# Substitutions in a minibinder against carbamoyl-phosphate synthase

The target is carbamoyl-phosphate synthase (glutamine-hydrolyzing) from Bacillota.

Target sequence: MKRYLILEDGSIYEGEGFGADCESSGEVVFTTGMTGYQEAITDQSYADQILVFTNPLIGNYGITLADYESLEPQIKGVVCHQVARHPDNWRMQTTLPKFLERLNIPGLQGIDTRELVKKLRIHGTLKGKITDSKENAVKIAQELKEKILLKV

Starting binder sequence: SEEEKKREVVLYLLREIYDFMKNLPEYANTKFEDLLQYEDYLEGLEKVEELLEFVEEMFFSYADDEEEEFIEEYMEGLKQSTTFEELYNYVN

Predicted complex (target, then binder):
């Protein structure tokens, strides 16, 4: 399923959707470390943000729900190069895509995250929207510029 | 055993990635345990090509343009192996 990340500067990134089948908006930020994706996604400091992973693969060990089930991730979306659809971890409770689906958090894979991160380093953060159609991209970018996303 | 050789190759390559990353200023605080998150996934791969593609993607995800030629040469050496046993023998 095709899915897009549209930034307030008009940039459009095309990839494949995973997680929830919904649209979402937020400040687009990236991680710079090799921190595990489960810890990053549940980190409340990323509240209301779309989180870009620099790791070329996430989801590789699934979700080990026992430690994180009481947490409610507050992120608005996940963007990565590749998500593992067949994780290899006998201790996992569920997969990352299924976890995000249950939480109504959309995901986007197949993105050139190296290029996206270079853009974010120059601008700091940019407002973005995960959406299923690029036909309204110009309008979406303009709406993002005019919006104060920190007011929920 | 063949499974033990595969595991040793996976750990070797994760160590190589770790050594590369810890020498980059932005990733100097990387711990080897961070790379071990991939161990089980990589041991589950059926083809050596899949393992080497992952390793290559890891290097290029963090490399500057200046490092690309070195990485290409390093990966070309590994890619001569077509089985996990051949790769195990190559790195040992």
């Amino acid at each position: 399923m095709k899915r897009y990340l549209i930034l307030e500067d008009g940039s459009i990134y095309e990839g494949e959707g995973f997680g929830a089948d919904c649209e979402s908006s937020g400040e687009v930020v990236f991680t710079t470390g090799m921190t595990g994706y489960q810890e990053a996604i549940t980190d409340q400091s990323y509240a209301d943000q779309i989180l870009v992973f620099t790791n070329p693969l996430i989801g590789n060990y699934g979700i080990t729900l026992a430690d994180y089930e009481s947490l409610e991730p507050q992120i608005k979306g996940v963007v990565c190069h590749q998500v593992a659809r067949h994780p290899d971890n006998w201790r996992m409770q569920t997969t990352l895509p299924k976890f995000l689906e249950r939480l109504n958090i959309p995901g986007l894979q197949g993105i050139d995250t190296r290029e996206l991160v270079k853009k974010l380093r120059i601008h700091g953060t940019l407002k973005g929207k995960i959406t299923d159609s690029k036909e309204n991209a110009v309008k979406i970018a303009q709406e993002l510029k005019e919006k104060i996303l920190l007011k929920v | 055993s063949e499974e033990e050789k595969k595991r040793e190759v996976v750990l070797y390559l994760l160590r190589e990635i770790y050594d590369f990353m810890k020498n980059l200023p932005e990733y100097a605080n990387t711990k080897f345990e961070d790379l071990l998150q991939y161990e089980d996934y990589l041991e589950g791969l059926e083809k050596v090509e899949e393992l080497l593609e992952f390793v290559e993607e890891m290097f290029f995800s963090y490399a500057d343009d200046e490092e690309e030629e070195f990485i290409e040469e390093y990966m070309e050496g590994l890619k001569q192996s077509t089985t996990f046993e051949e790769l195990y023998n190559y790195v040992n």

All structures here are modeled, so every effect on binding is a prediction rather than a measurement.

## Q37->N/E57->Q

The mutant Q37->N/E57->Q is predicted to be harmful relative to the starting design. Binder Q37, in helix 2, hydrogen-bonds to the backbone of target M34 and lies against target Y61, while binder E57, in helix 3, only grazes the target. Asparagine may be too short to reach as Q37 does, but the mutant cannot be placed reliably, and neither substitution can be blamed alone.

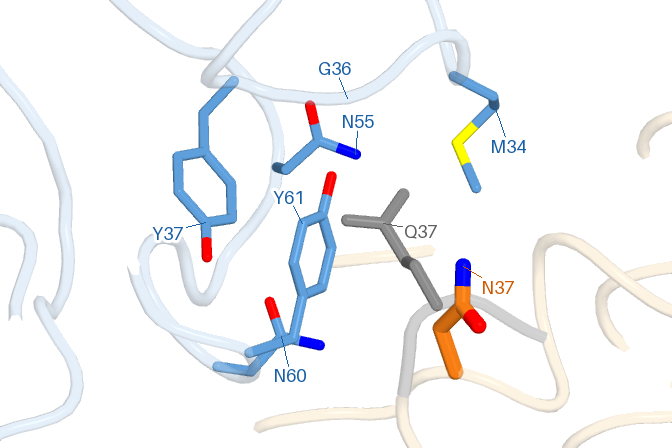
Q37->N near target M34, N60 and Y61, with the old side chain gray, the new one orange and target residues blue. Only one of the repeated predictions is pictured each time, with dashes for its possible hydrogen bonds; the text follows the consensus of the predictions, so the two can differ.

## E57->Q/M58->A

Pairing E57->Q with M58->A is predicted to be helpful. The neutral binder Q57 settles against target P56 and H81, which the glutamate hardly reaches, and A58 keeps methionine's contact with target P56. Binder F54 also gains contact with that proline, although binder Q37 loses its bond to target M34 and binder Y62 leaves target M34 and T54. Together, the substitutions may seat helix 3 better around the proline. Both are carried forward.

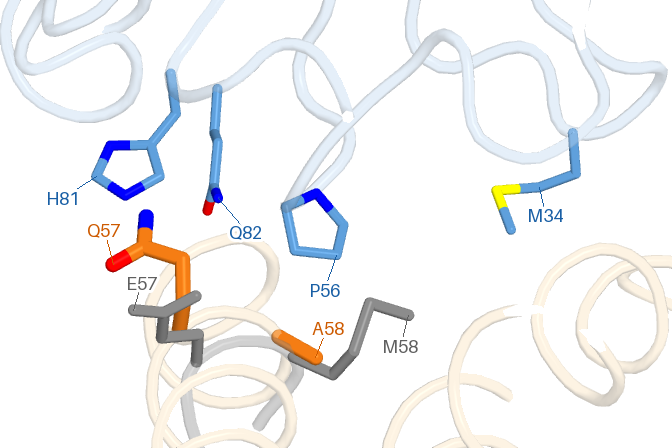
E57->Q/M58->A with target M34, P56, H81 and Q82.

## F54->M/Y62->L

F54->M/Y62->L is predicted to be very harmful. In the best design so far, both binder rings rest on target P56, and F54 also covers target L57. The mutant has no dependable bound model. Aromatic faces often fit well against proline, so hydrophobicity alone may be insufficient for at least one of these helix 3 positions.

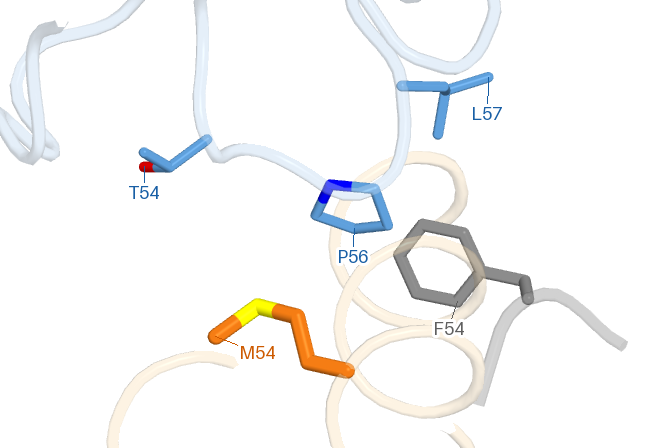
F54->M, overlaid on the earlier design's pose, with target T54, P56 and L57.

## D40->F/F54->Y

For D40->F/F54->Y, the predicted effect is strongly harmful. Binder D40, in helix 2, lies against target D88, which F40 only brushes. Binder Y54 retains the contacts with target P56 and L57, and binder Y62 gains a hydrogen bond to target N55. These contacts do not explain so large a setback, though a hydroxyl beside a nonpolar patch or a poorly buried phenylalanine could be costly.

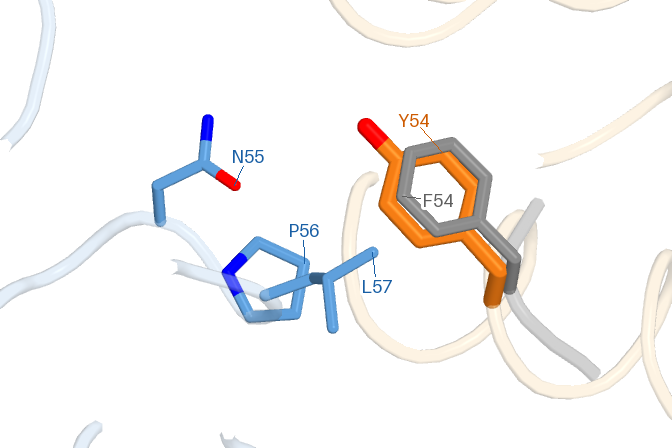
F54->Y with target N55, P56 and L57.

## F60->H

On its own, F60->H is predicted to be harmless, with about the same result as the best design so far. Binder F60, in helix 3, hydrogen-bonds through its backbone to target R114, whereas H60 makes only glancing contact with that arginine. Losing the bond has no evident cost here. The substitution is not adopted at this step.

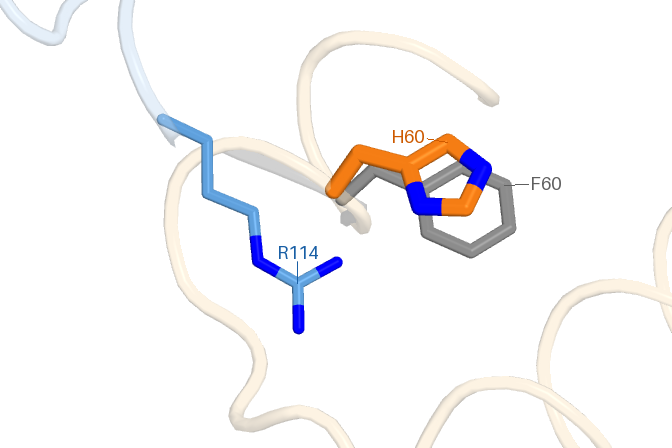
F60->H beside target R114.

## F60->H/E68->D

The combination F60->H/E68->D is predicted to be helpful. Binder H60 now retains the backbone bond to target R114 and also rests against it. In helix 4, binder D68 keeps the salt bridge to the same arginine while giving up glutamate's additional packing.

Since F60->H alone changes little, the gain appears to depend on E68->D, perhaps in cooperation with the histidine. A shorter acid may let both residues fit around the arginine. Both substitutions are kept.

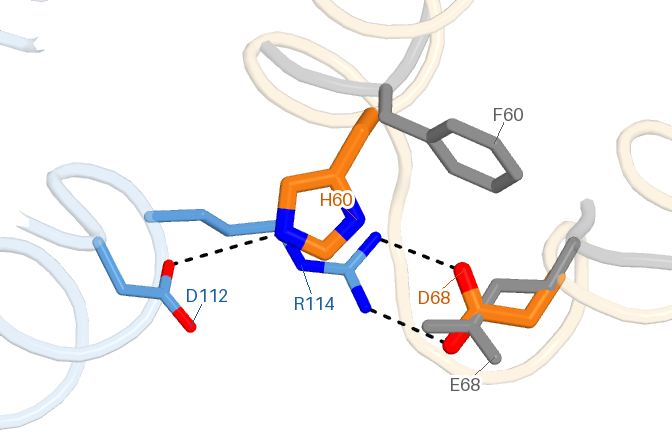
F60->H/E68->D with target D112 and R114.

## Q57->L

Q57->L is predicted to be harmful. The leucine touches target P56 and H81 as glutamine does. Binder Q37 and S61 gain hydrogen bonds to target M34 and H81, respectively, but binder Y38 loses its bond to target N55. That loss may matter, or a polar amide may simply be a better neighbor for the target histidine.

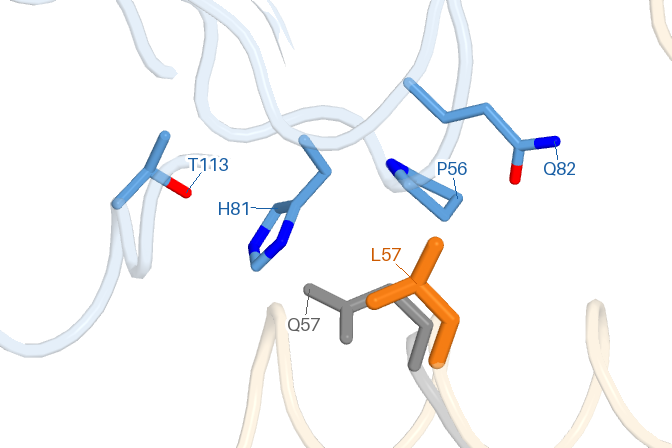
Q57->L with target P56, H81, Q82 and T113.

## M21->V/S61->Y

A very harmful effect is predicted for M21->V/S61->Y. Binder M21 reaches from helix 1 to target M34, while binder S61, in helix 3, lightly touches target T54, P56 and R114. No reliable arrangement emerges for the mutant. Valine may fall short of the target methionine, or tyrosine may overfill the space around the serine; the pair does not separate these possibilities.

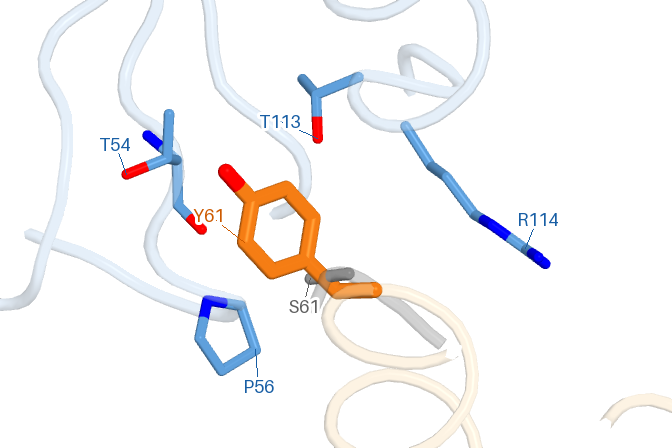
S61->Y with target T54, P56, T113 and R114.

## Q57->L/H60->E

Together, Q57->L/H60->E are predicted to be harmful. The binder's new leucine contacts target H81 and Q82 but leaves P56. Binder E60 loses the histidine's backbone bond and packing with target R114 and forms no salt bridge in return, so an opposite charge nearby does not ensure pairing. Gains elsewhere, including a bond from binder Y27 to target T54, do not compensate. Because Q57->L is unfavorable alone, the glutamate's own effect is uncertain.

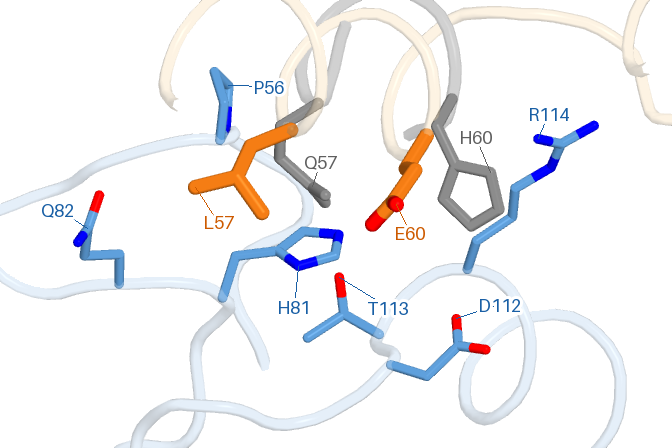
Q57->L/H60->E with target P56, H81, Q82 and R114.

## Q37->I/A63->E

The mutant Q37->I/A63->E is predicted to be severely harmful. Both positions keep their backbone hydrogen bonds, binder I37 to target N60 and binder E63, in a loop, to target R114. However, that arginine loses its bond to the backbone of binder H60 and its salt bridge with binder D65. The added acid may disturb this arrangement, although a beta-branched isoleucine in helix 2 could also contribute.

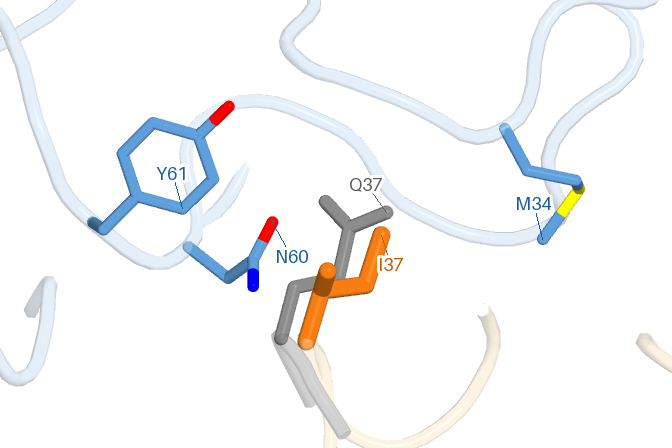
Q37->I with target M34, N60 and Y61.

## D65->E

D65->E is predicted to be helpful. At this helix 4 position, either acid forms salt bridges with target R114 and K118. The differences lie elsewhere: binder Y27 gains a hydrogen bond to target T54, and binder Q37 regains its bond to the backbone of target M34. Binder Y38 picks up contact with target P56 while losing its bond to the backbone of target L57. The longer side chain may preserve the charge pairs while letting the rest of the binder settle. This mutant becomes the best design so far.

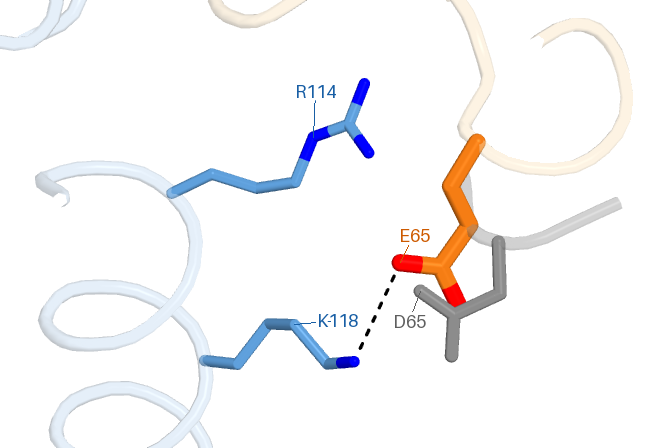
D65->E with target R114 and K118.

## Q37->G/Q57->W

The prediction for Q37->G/Q57->W is a harmful change. Binder G37 keeps the backbone bond to target N60 but has no side chain to reach target M34. Binder W57 still covers target P56 and H81, yet lacks the hydrogen bond that Q57 now makes to that histidine. Binder Y38 trades its bond to target N55 for one to the backbone of target L57, and binder H60 gains one to target R114. Losing either amide could explain the result, as could glycine's tendency to loosen a helix.

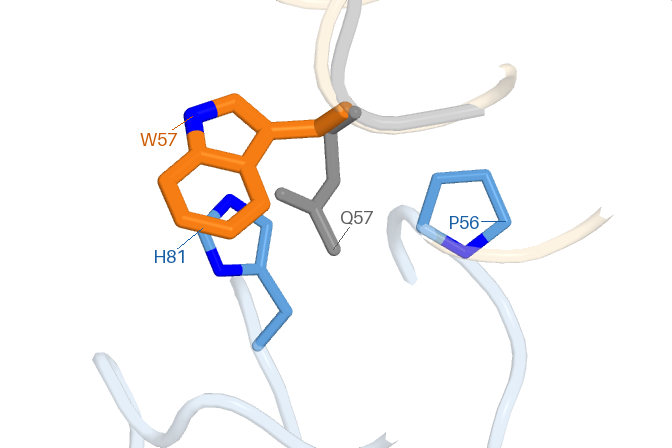
Q57->W with target P56 and H81.

## E26->D/T30->I

E26->D/T30->I, in the loop after helix 1, is predicted to be harmful. Binder D26 keeps the salt bridge to target R121 and adds contact with target T32, while I30 sits against target M34, which threonine scarcely touches. Despite these and other gains, binder S61 loses its bond to the backbone of target T54, and binder Y38 and Y62 lose contact with target P56 and M34, respectively. Closer packing at the loop may come at the expense of helices 2 and 3.

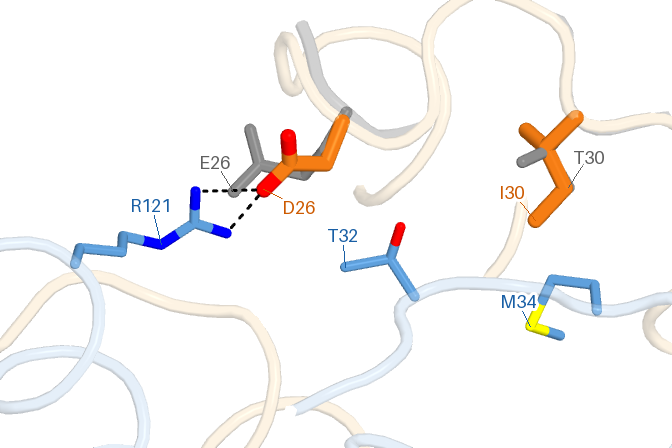
E26->D/T30->I with target T32, M34 and R121.

## S61->T

The single substitution S61->T is predicted to be harmful. Threonine preserves the hydrogen bond to the backbone of target T54 and adds packing there. Binder H60 and E65 also gain contacts, but binder Y62 loses its bond to target N55 and binder Y38 leaves target P56. The extra methyl group may shift the fit enough to unsettle these tyrosines.

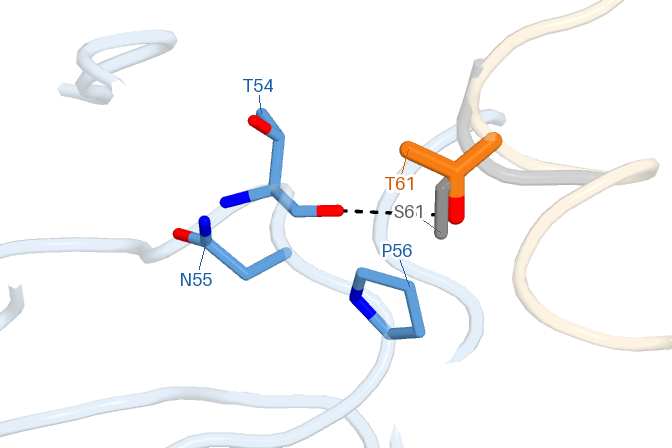
S61->T with target T54, N55 and P56.

## A58->L/A63->W

A58->L/A63->W is predicted to be highly harmful. Binder A58 lies against target P56, and the backbone of binder A63 bonds to target R114. With both enlarged, the bound position is too uncertain to interpret. Crowding is plausible, but position 58 accommodates methionine in the starting design, so leucine's branching or tryptophan's bulk is a likelier cause than size at 58 alone.

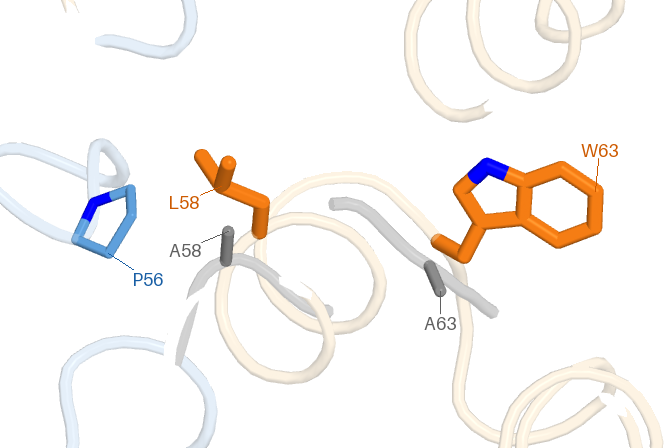
A58->L/A63->W with target P56.

## The final design

The overall best design carries E57->Q/M58->A/F60->H/D65->E/E68->D. It is predicted to be far better than the start, and its interface is modeled with confidence.

Final binder sequence: SEEEKKREVVLYLLREIYDFMKNLPEYANTKFEDLLQYEDYLEGLEKVEELLEFVEQAFHSYADEEEDEFIEEYMEGLKQSTTFEELYNYVN

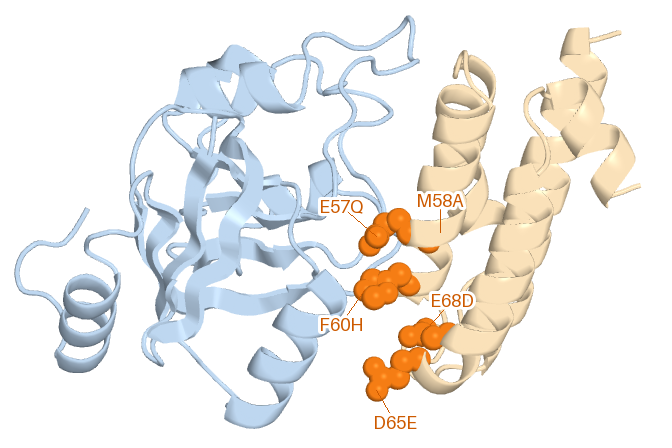
The final complex, with the target pale blue, the binder pale orange and side chains that differ from the start as orange spheres.

## What this target wants from a binder

The predictions favor aromatic coverage of the target loop from T54 to N60, supplied by binder Y38, Y41, F54 and Y62, with Y38 and Y62 also hydrogen-bonding to target N55. Beside these rings, they favor serine at binder position 61 and glutamine at 57, paired with alanine at 58. Binder M21, D34 and Q37 meet target M34, while binder Y27 touches target T32 and T54. Every mutant that replaces Q37 fares worse, though none changes it alone.

At the target's basic patch, the predictions favor acids of suitable reach: glutamate at binder position 65 for target R114 and K118, and aspartate at 68 for R114. The latter is favored alongside binder H60, which bonds to target D112 in the final model. The backbones of binder H60 and A63 also hold target R114, and binder E26 pairs with target R121.

The predictions argue against leucine at binder position 57 and threonine at 61. From paired substitutions, they also discourage removing both rings at 54 and 62, and suggest caution with tyrosine at 54 or 61 and bulky or charged residues at 63. Added local contact is not enough to favor a design when the contacts around target N55, P56 or R114 give way.